Antibody mutations at a modelled interface with SRP19

The target was the SRP19 subunit of the signal recognition particle from a Thermoplasmata archaeon.

Target sequence: MPDHLYVYPTYLERGASRQDGRRIPATLALENASHEEIEAAARRLGFTATDEPNKQYPRTAFDSAGRVKIQKPPSMPKTRVLRALAEEIRRGRGRSGKP

Starting antibody Fv, numbered sequentially along each chain: VH: QVQLQESGPGLVKPSETLSLTCTVSGGSISDYPSSWIRQPPGKGLEWIGYIHSSRFTIYNPSLRSRVTISVDTSKNQFSLKLSSVTAADTAVYYCARADLYDRGSPSRRLIWGQGTMVTVSS VL: DIQMTQSPSSLSASVGDRVTITCQASQDISNYFNWYQQKPGKAPKLLIYDAKKLETGVPSRFSGSGSGTDFTFTISSLQPEDIATYYCQQGYYSRYTFGLGTKVDIK

Folding the sequences together gives this model.
């Protein structure tokens, strides 16, 4: 089976507790991360990524926030990918102020 | 029109460290990962690894113990160090990076430098 | 890692012949798959991406097909300028791998 990771915005959300689904430390987490930002960051980091905008995180199934399917090497820890995504999204937000 | 140019010594002695630099023009190395690929004379292509400007790296497992790829964003350059070289490391070394703009393409397409020959000889 | 088994290692054909090269991946890689042409002393040149899409400026005699594990590259009518080595490449994982290449010569 190919190894892949589904990434939901909740995994990276500063306003979510770990019990609510956050998978990275709050100090690295983001406010209102979107599935579009996750897909763009994954591609910039060199991953093959597929956006799935109509998928829901199981614990918050009432709110549709999408997810991104990311192909990763089987030996690469999931947390390494999640931290890299959060850092890359933050870097992209830091470029705001153009046009 | 991103362009890549390899530079560094063409001759390296056995047991020493091979060191190459790739200079990127027409685009920022911060946009997409930067890769090294090599080709021994008369043989096929071997991917060495890549680096993202955040220093996120992925290396070929067969070379991982000897490879360091680094980036200098201020110079728009990335580099390769391969330690403890032998004659088996003689090859043309290419730098490459992902093609910027095919979001409809799920595969990673590469833009290649011209290549530089490195010979490992006493 | 994903191994790419490319066949044949070399071939010779006449101008105008149909040429077929195959590549098999060690696991399902969907269409994350490319074909390159390399002439002596030059860097590889992308011909086909996503298994079957022609890169801009590539002649229509080149084509690709397949998905999953079995991929085929075809030159419908071999021309003298097509003398080169052809490589397949997977991009499914970030750890890219290449086939060993197929050297194409004219008889």
């Amino acid at each position: 089976m190919p190894d892949h990771l589904y990434v939901y915005p909740t995994y990276l959300e500063r306003g979510a507790s770990r019990q609510d689904g956050r998978r990275i430390p709050a100090t690295l987490a983001l406010e209102n991360a979107s599935h579009e930002e996750i897909e763009a960051a994954a591609r910039r980091l060199g991953f093959t990524a597929t956006d799935e905008p109509n998928k829901q995180y199981p614990r918050t199934a009432f709110d549709s926030a999408g997810r991104v399917k990311i192909q990763k090497p089987p030996s690469m820890p999931k947390t390494r990918v999640l931290r890299a995504l959060a850092e890359e999204i933050r870097r992209g937000r830091g470029r705001s102020g153009k046009p | 029109q991103v362009q890549l140019q390899e530079s560094g010594p063409g001759l390296v002695k056995p047991s020493e460290t091979l060191s190459l630099t790739c200079t990127v023009s027409g685009g920022s190395i911060s946009d997409y990962p930067s890769s090294w690929i090599r080709q021994p004379p008369g043989k096929g292509l071997e991917w060495i690894g890549y680096i993202h400007s955040s220093r996120f790296t992925i290396y070929n497992p067969s070379l991982r113990s000897r490879v360091t790829i680094s980036v200098d964003t201020s110079k728009n350059q990335f580099s390769l160090k391969l330690s403890s070289v032998t004659a088996a490391d003689t090859a043309v070394y290419y730098c490459a990076r992902a093609d910027l703009y095919d979001r409809g393409s799920p595969s990673r397409r590469l833009i290649w430098g011209q290549g530089t020959m490195v010979t490992v000889s006493s | 890692d994903i191994q790419m088994t490319q066949s044949p290692s070399s071939l010779s054909a006449s101008v105008g012949d149909r040429v077929t090269i195959t590549c098999q991946a060690s696991q399902d890689i969907s269409n994350y798959f490319n074909w390159y042409q390399q002439k002596p002393g030059k860097a590889p040149k992308l011909l086909i991406y996503d298994a079957k899409k022609l890169e801009t400026g590539v002649p229509s005699r080149f084509s690709g097909s397949g998905s999953g594990t079995d991929f085929t590259f075809t030159i419908s009518s071999l021309q003298p300028e097509d003398i080169a080595t052809y490589y397949c490449q997977q991009g499914y994982y970030s750890r890219y791998t290449f086939g060993l290449g197929t050297k194409v010569d004219i008889k």

All structures and effects described here were predicted by computation, and none was checked by experiment.

The first step was heavy-chain F56W in CDR-H2, where the phenylalanine lay against target Leu45, Phe47, Met76, Arg80 and Ala84. The variant was predicted to bind worse than its parent, the starting design, and could not be placed reliably. The larger indole may have overfilled this mostly hydrophobic site.

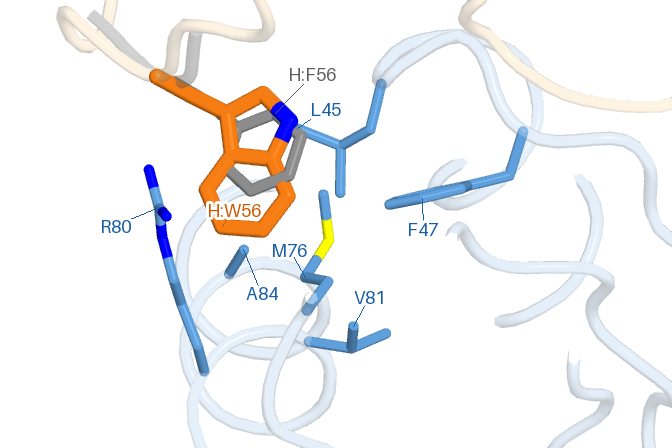
Heavy-chain F56W near target Leu45, Phe47, Met76, Arg80 and Ala84, with the old side chain gray, the new one orange and target residues blue. The close-ups each come from a single predicted structure, whose polar contacts are dashed; some don't hold up in repeat predictions, and the text doesn't count them.

Heavy-chain D31I replaced a CDR-H1 aspartate that only grazed target Arg44. It ranked lower, with an uncertain binding mode. So faint a contact explained little, although an acid probably suited the nearby target arginines better than a hydrocarbon did.

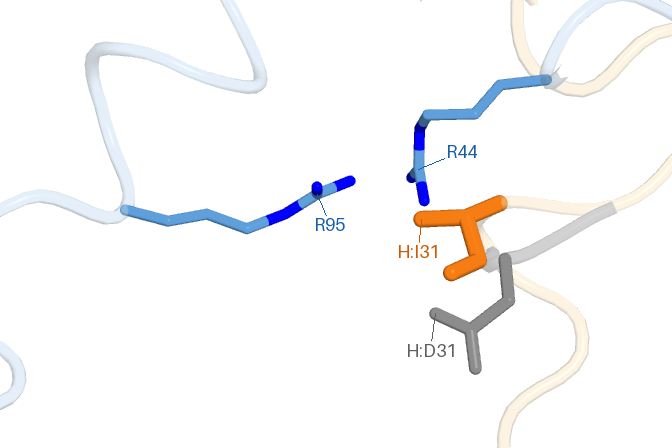
Heavy-chain D31I, overlaid on the parent's pose, with target Arg44 and Arg95.

The next step combined heavy-chain H52Y and G104T. In CDR-H2, His52 had hydrogen-bonded to the backbone of target Arg44 and touched Leu45, while Gly104 in CDR-H3 had no lasting contact. Computed binding went up sharply, and the variant became the parent. Tyr52 rested against target Arg44, Leu45 and Glu88 and hydrogen-bonded to Glu88 and Arg91, and heavy-chain Asp31 gained a salt bridge to target Arg91. Thr104 made no steady contact, so the longer reach of tyrosine was the likelier cause, though the mutations were not separated.

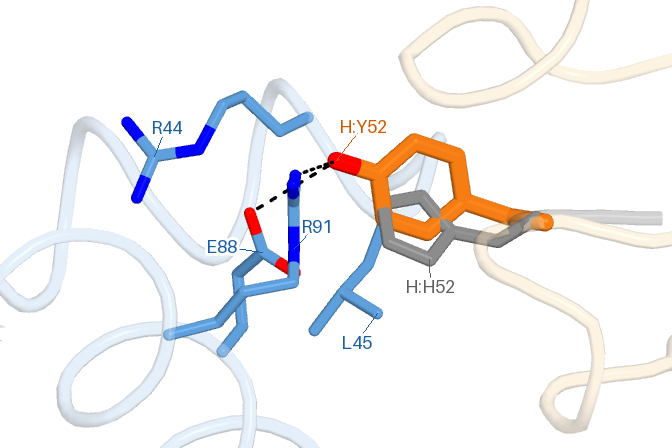
Heavy-chain H52Y with target Arg44, Leu45, Glu88 and Arg91.

Heavy-chain I58Y altered a CDR-H2 residue that touched target Pro73 and Met76. It was predicted to be deleterious. Tyrosine kept both contacts, but light-chain Arg95 lost its hold on target Pro73 and Ser75, suggesting that the ring crowded the place where the two chains met the target loop.

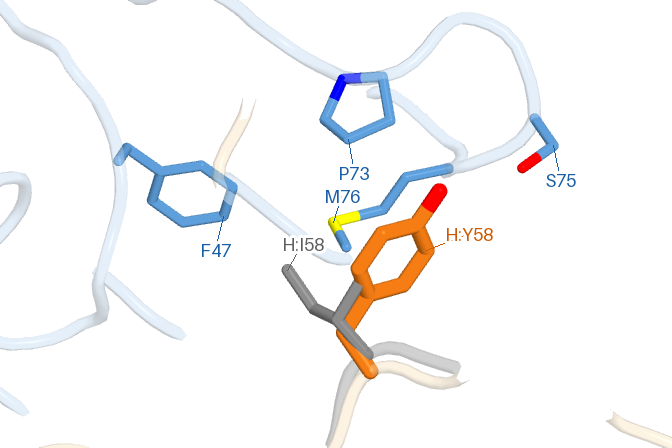
Heavy-chain I58Y with target Phe47, Pro73, Ser75 and Met76.

Heavy-chain Y52F was paired with light-chain S94G in CDR-L3. The tyrosine had hydrogen-bonded to target Glu88 and Arg91, and the serine to the backbone of target Gly46. The pair ranked below the parent. Phe52 preserved the ring's packing but neither hydrogen bond, and Gly94 merely brushed target Gly46. Either lost hydroxyl could have been responsible.

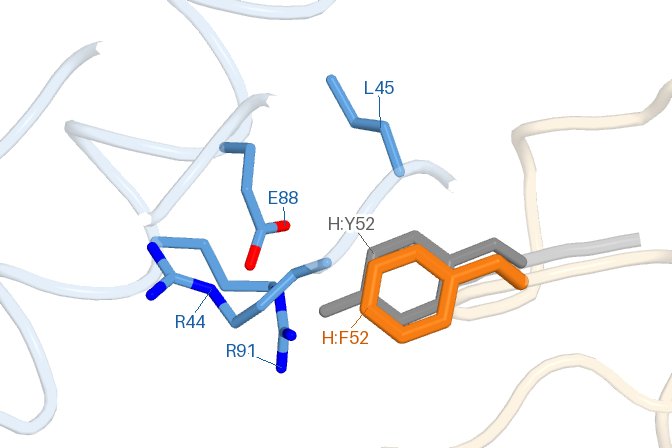
Heavy-chain Y52F with target Arg44, Leu45, Glu88 and Arg91.

Light-chain Y92L and R95Y both fell in CDR-L3. Tyr92 had packed and hydrogen-bonded with target Thr48 and Gln71, while Arg95 had touched target Pro73 and bonded to Ser75. Computed binding hardly moved, and the parent was kept. Leu92 retained the main-chain bond to target Thr48 and contact with Gln71, and Tyr95 still met Pro73. The lost side-chain hydrogen bonds were apparently dispensable or offset by new packing nearby.

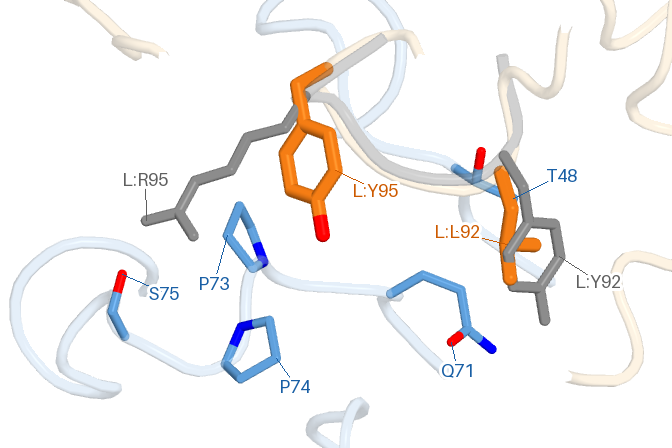
Light-chain Y92L and R95Y with target Thr48, Gln71, Pro73 and Ser75.

Heavy-chain Y50Q and Y101R removed a CDR-H2 tyrosine that hydrogen-bonded to the backbone of target Leu45 and a CDR-H3 tyrosine with no stable partner. This variant was predicted to bind much worse and had no dependable pose. Glutamine may have been too short to keep the bond, or the added arginine may have been repelled by the target's arginines.

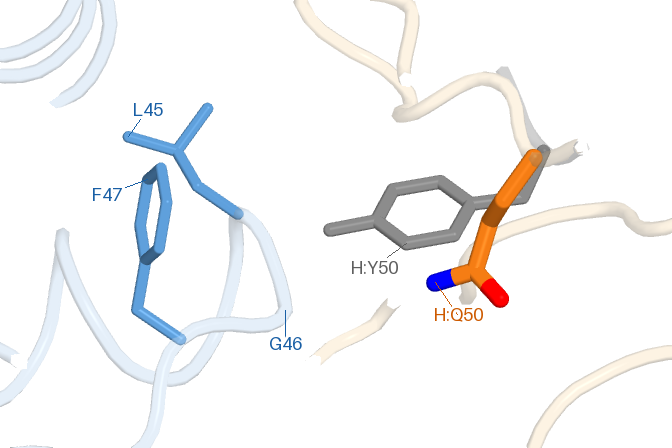
Heavy-chain Y50Q, overlaid on the parent's pose, with target Leu45, Gly46 and Phe47.

Heavy-chain T104G restored glycine at a position without steady contact, and light-chain Y93F changed a CDR-L3 residue that touched target Asp3 and Gln71 and hydrogen-bonded to Asp3. Together they were predicted to be neutral and were not adopted. Gly104 skimmed target Arg43, and Phe93 lay against Pro2 and Gln71. This supported the inference that heavy-chain Tyr52 had supplied the earlier gain.

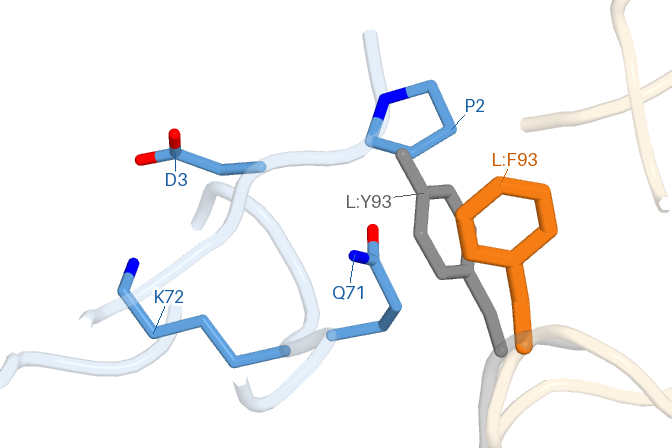
Light-chain Y93F with target Pro2, Asp3, Gln71 and Lys72.

Heavy-chain R108I in CDR-H3 came with light-chain R95H. Arg108 had lightly touched target Gly46 and Phe47, and Arg95 had contacted target Pro73 and Ser75. Computed binding went down. Ile108 settled against target Gly46, but His95 lost steady contact. The bonds from heavy-chain Tyr52 to target Arg91 and from light-chain Tyr92 to target Thr48 also disappeared, suggesting a wider shift that could not be assigned to either mutation.

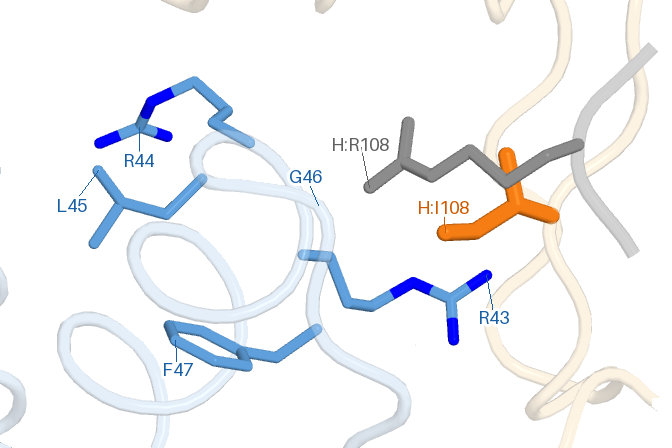
Heavy-chain R108I with target Arg43, Arg44, Gly46 and Phe47.

Heavy-chain D31Y and S53F followed. Asp31 had formed salt bridges with target Arg91 and Arg95, and Ser53 in CDR-H2 had sat at the edge of target Glu88 and Arg91. The variant ranked far lower, and its placement was unreliable. Losing the acid may have hurt, as it seemed to with D31I, and the two new rings may have crowded this charged surface.

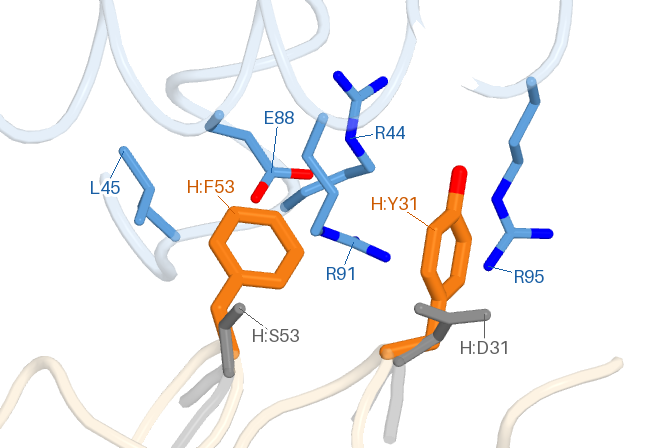
Heavy-chain D31Y and S53F, overlaid on the parent's pose, with target Glu88, Arg91 and Arg95.

Light-chain Y93H and S94L changed the residues that had contacted target Asp3 and Gln71 and bonded to the Gly46 backbone, respectively. The pair was predicted to bind worse. His93 reproduced the tyrosine's contacts, whereas Leu94 exchanged the hydrogen bond for packing with target Gly46 and Phe47. Heavy-chain Phe56 also lost target Met76, so the bulk of leucine may have disturbed the fit.

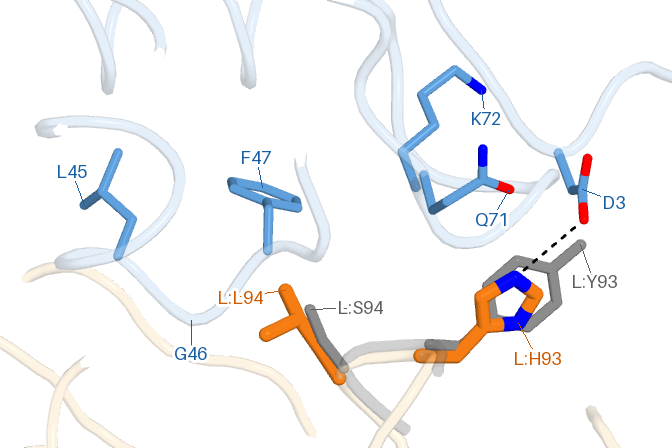
Light-chain Y93H and S94L with target Asp3, Gly46, Phe47 and Gln71.

Heavy-chain P33L replaced a CDR-H1 proline in marginal contact with target Arg44. It was predicted to be beneficial and was carried forward. Leu33 reached target Gly46, plausibly covering surface left open by glycine's lack of a side chain. Heavy-chain Tyr101 gained a hydrogen bond to target Arg43. These gains seemed to outweigh the loss of light-chain Ser94's hydrogen bond and the approach of heavy-chain Arg103 to the like-charged target Arg43.

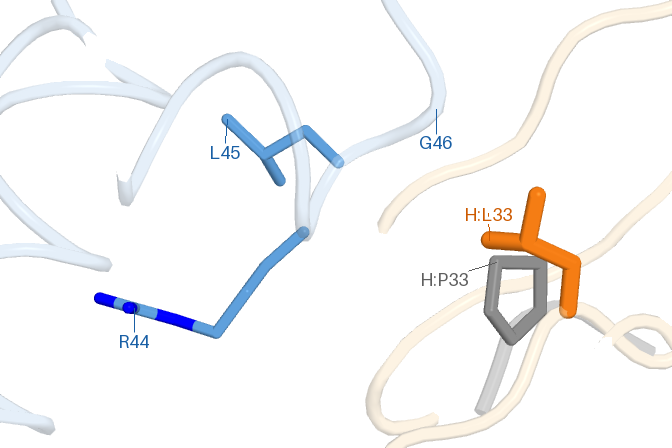
Heavy-chain P33L with target Arg44, Leu45 and Gly46.

Heavy-chain I58V and light-chain R95T shortened residues that had touched target Phe47 and Met76, and target Pro73, respectively. The combination ranked higher and became the parent. Val58 kept Met76 and Thr95 kept Pro73, while light-chain Ser94 regained its bond to target Gly46 and also met Pro73. Smaller side chains may have let the target loop settle closer, although their separate contributions were unknown.

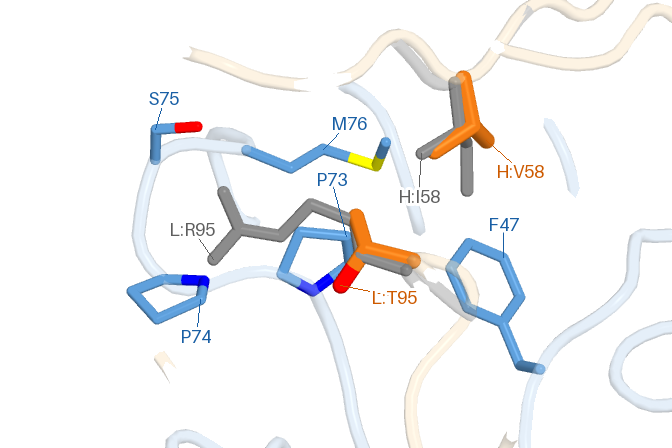
Heavy-chain I58V and light-chain R95T with target Phe47, Pro73 and Met76.

Heavy-chain R55G in CDR-H2 and D102Y in CDR-H3 affected residues with no persistent target contact in this parent. Computed binding fell steeply, and no trustworthy pose emerged. The contacts did not explain this, though altered loop shape was a possibility.

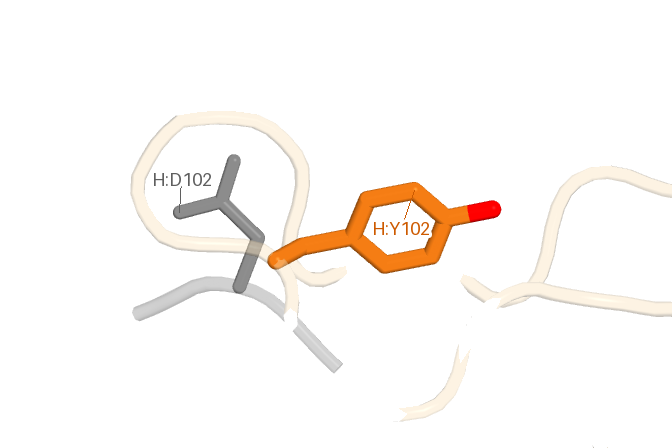
Heavy-chain D102Y, overlaid on the parent's pose, with no target residue near enough to draw.

Light-chain Y93D put an acid in place of a ring resting on target Pro2 and Gln71. The ranking was essentially unchanged, and the parent stayed. Asp93 touched target Pro74 instead, which suggested that this position did not require an aromatic residue.

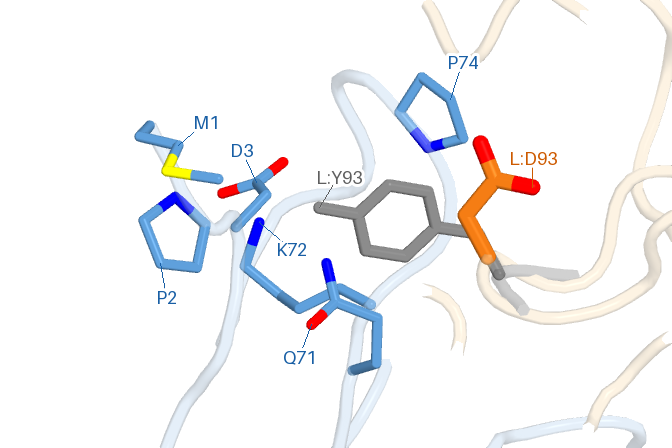
Light-chain Y93D with target Pro2, Gln71 and Pro74.

Heavy-chain F56G and T57R changed adjacent CDR-H2 residues. Phe56 had nestled among target Leu45, Phe47, Met76 and Ala84, and Thr57 had bonded to target Arg80 through both backbone and side chain. The variant was predicted to bind far worse and could not be positioned with confidence. Glycine would have emptied the hydrophobic site, and arginine would have faced a like charge, so both may have contributed.

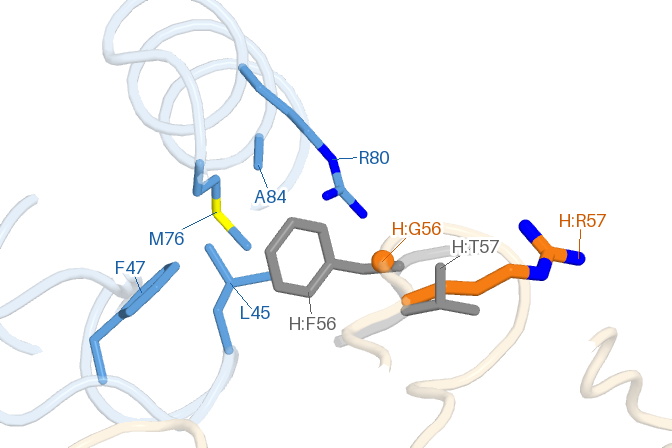
Heavy-chain F56G and T57R, overlaid on the parent's pose, with target Leu45, Phe47, Met76 and Arg80.

Light-chain S94G was then made alone, removing a serine that bonded to the target Gly46 backbone and touched Pro73. It was predicted to be neutral and was not retained. Gly94 made only glancing contacts. Although the parent had since changed, this pointed to heavy-chain Y52F as the costly half of the earlier pair.

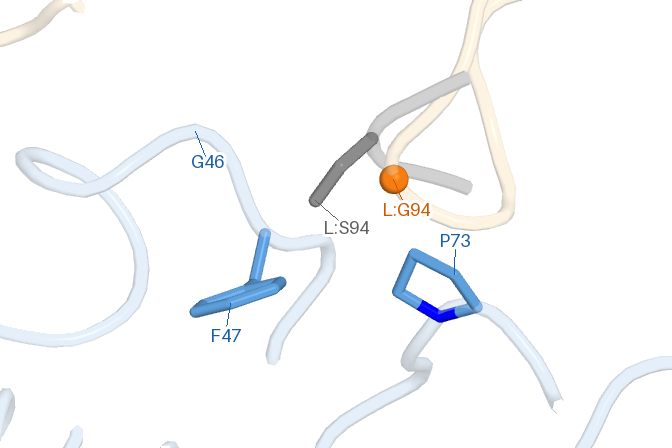
Light-chain S94G with target Gly46, Phe47 and Pro73.

Heavy-chain P106N altered a CDR-H3 residue with no regular target contact. The variant ranked level with the parent, which was kept. Asn106 only brushed target Arg43, probably too lightly to matter.

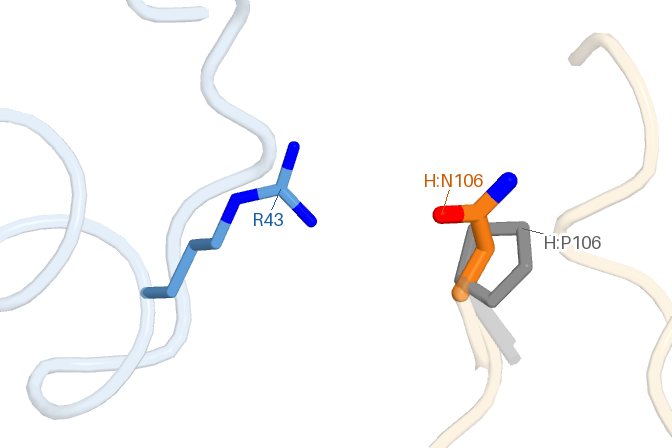
Heavy-chain P106N with target Arg43.

The best design carried heavy-chain P33L, H52Y, I58V and G104T with light-chain R95T. It ranked far above the start, and its interface was modelled with confidence.

Final sequence: VH: QVQLQESGPGLVKPSETLSLTCTVSGGSISDYLSSWIRQPPGKGLEWIGYIYSSRFTVYNPSLRSRVTISVDTSKNQFSLKLSSVTAADTAVYYCARADLYDRTSPSRRLIWGQGTMVTVSS VL: DIQMTQSPSSLSASVGDRVTITCQASQDISNYFNWYQQKPGKAPKLLIYDAKKLETGVPSRFSGSGSGTDFTFTISSLQPEDIATYYCQQGYYSTYTFGLGTKVDIK

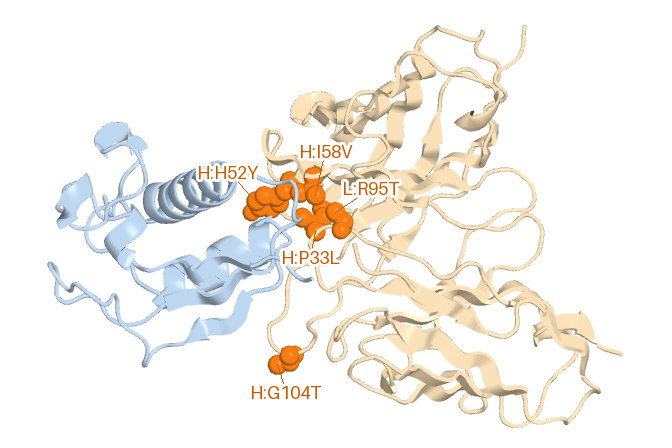
The final complex, with the target pale blue, the antibody pale orange and side chains differing from the start as orange spheres.

The predictions favored an interface carried mainly by CDR-H2. Heavy-chain Phe56 suited the hydrophobic site around target Leu45, Phe47, Met76 and Ala84, and heavy-chain Tyr52 offered both a ring for packing and a hydroxyl for target Glu88 and Arg91. Heavy-chain Tyr50 and Thr57, bonded to target Leu45 and Arg80, appeared worth keeping, though each was changed only in a pair. The models also preferred leucine at heavy-chain 33 over target Gly46, an acid at heavy-chain 31, and compact residues at heavy-chain 58 and light-chain 95 beside target Met76 and Pro73. Light-chain 93 tolerated varied chemistry, while light-chain 94 seemed best kept small. The predictions argued against larger rings at heavy-chain 56 or 58 and, less certainly, against new positive charge facing the target's arginines.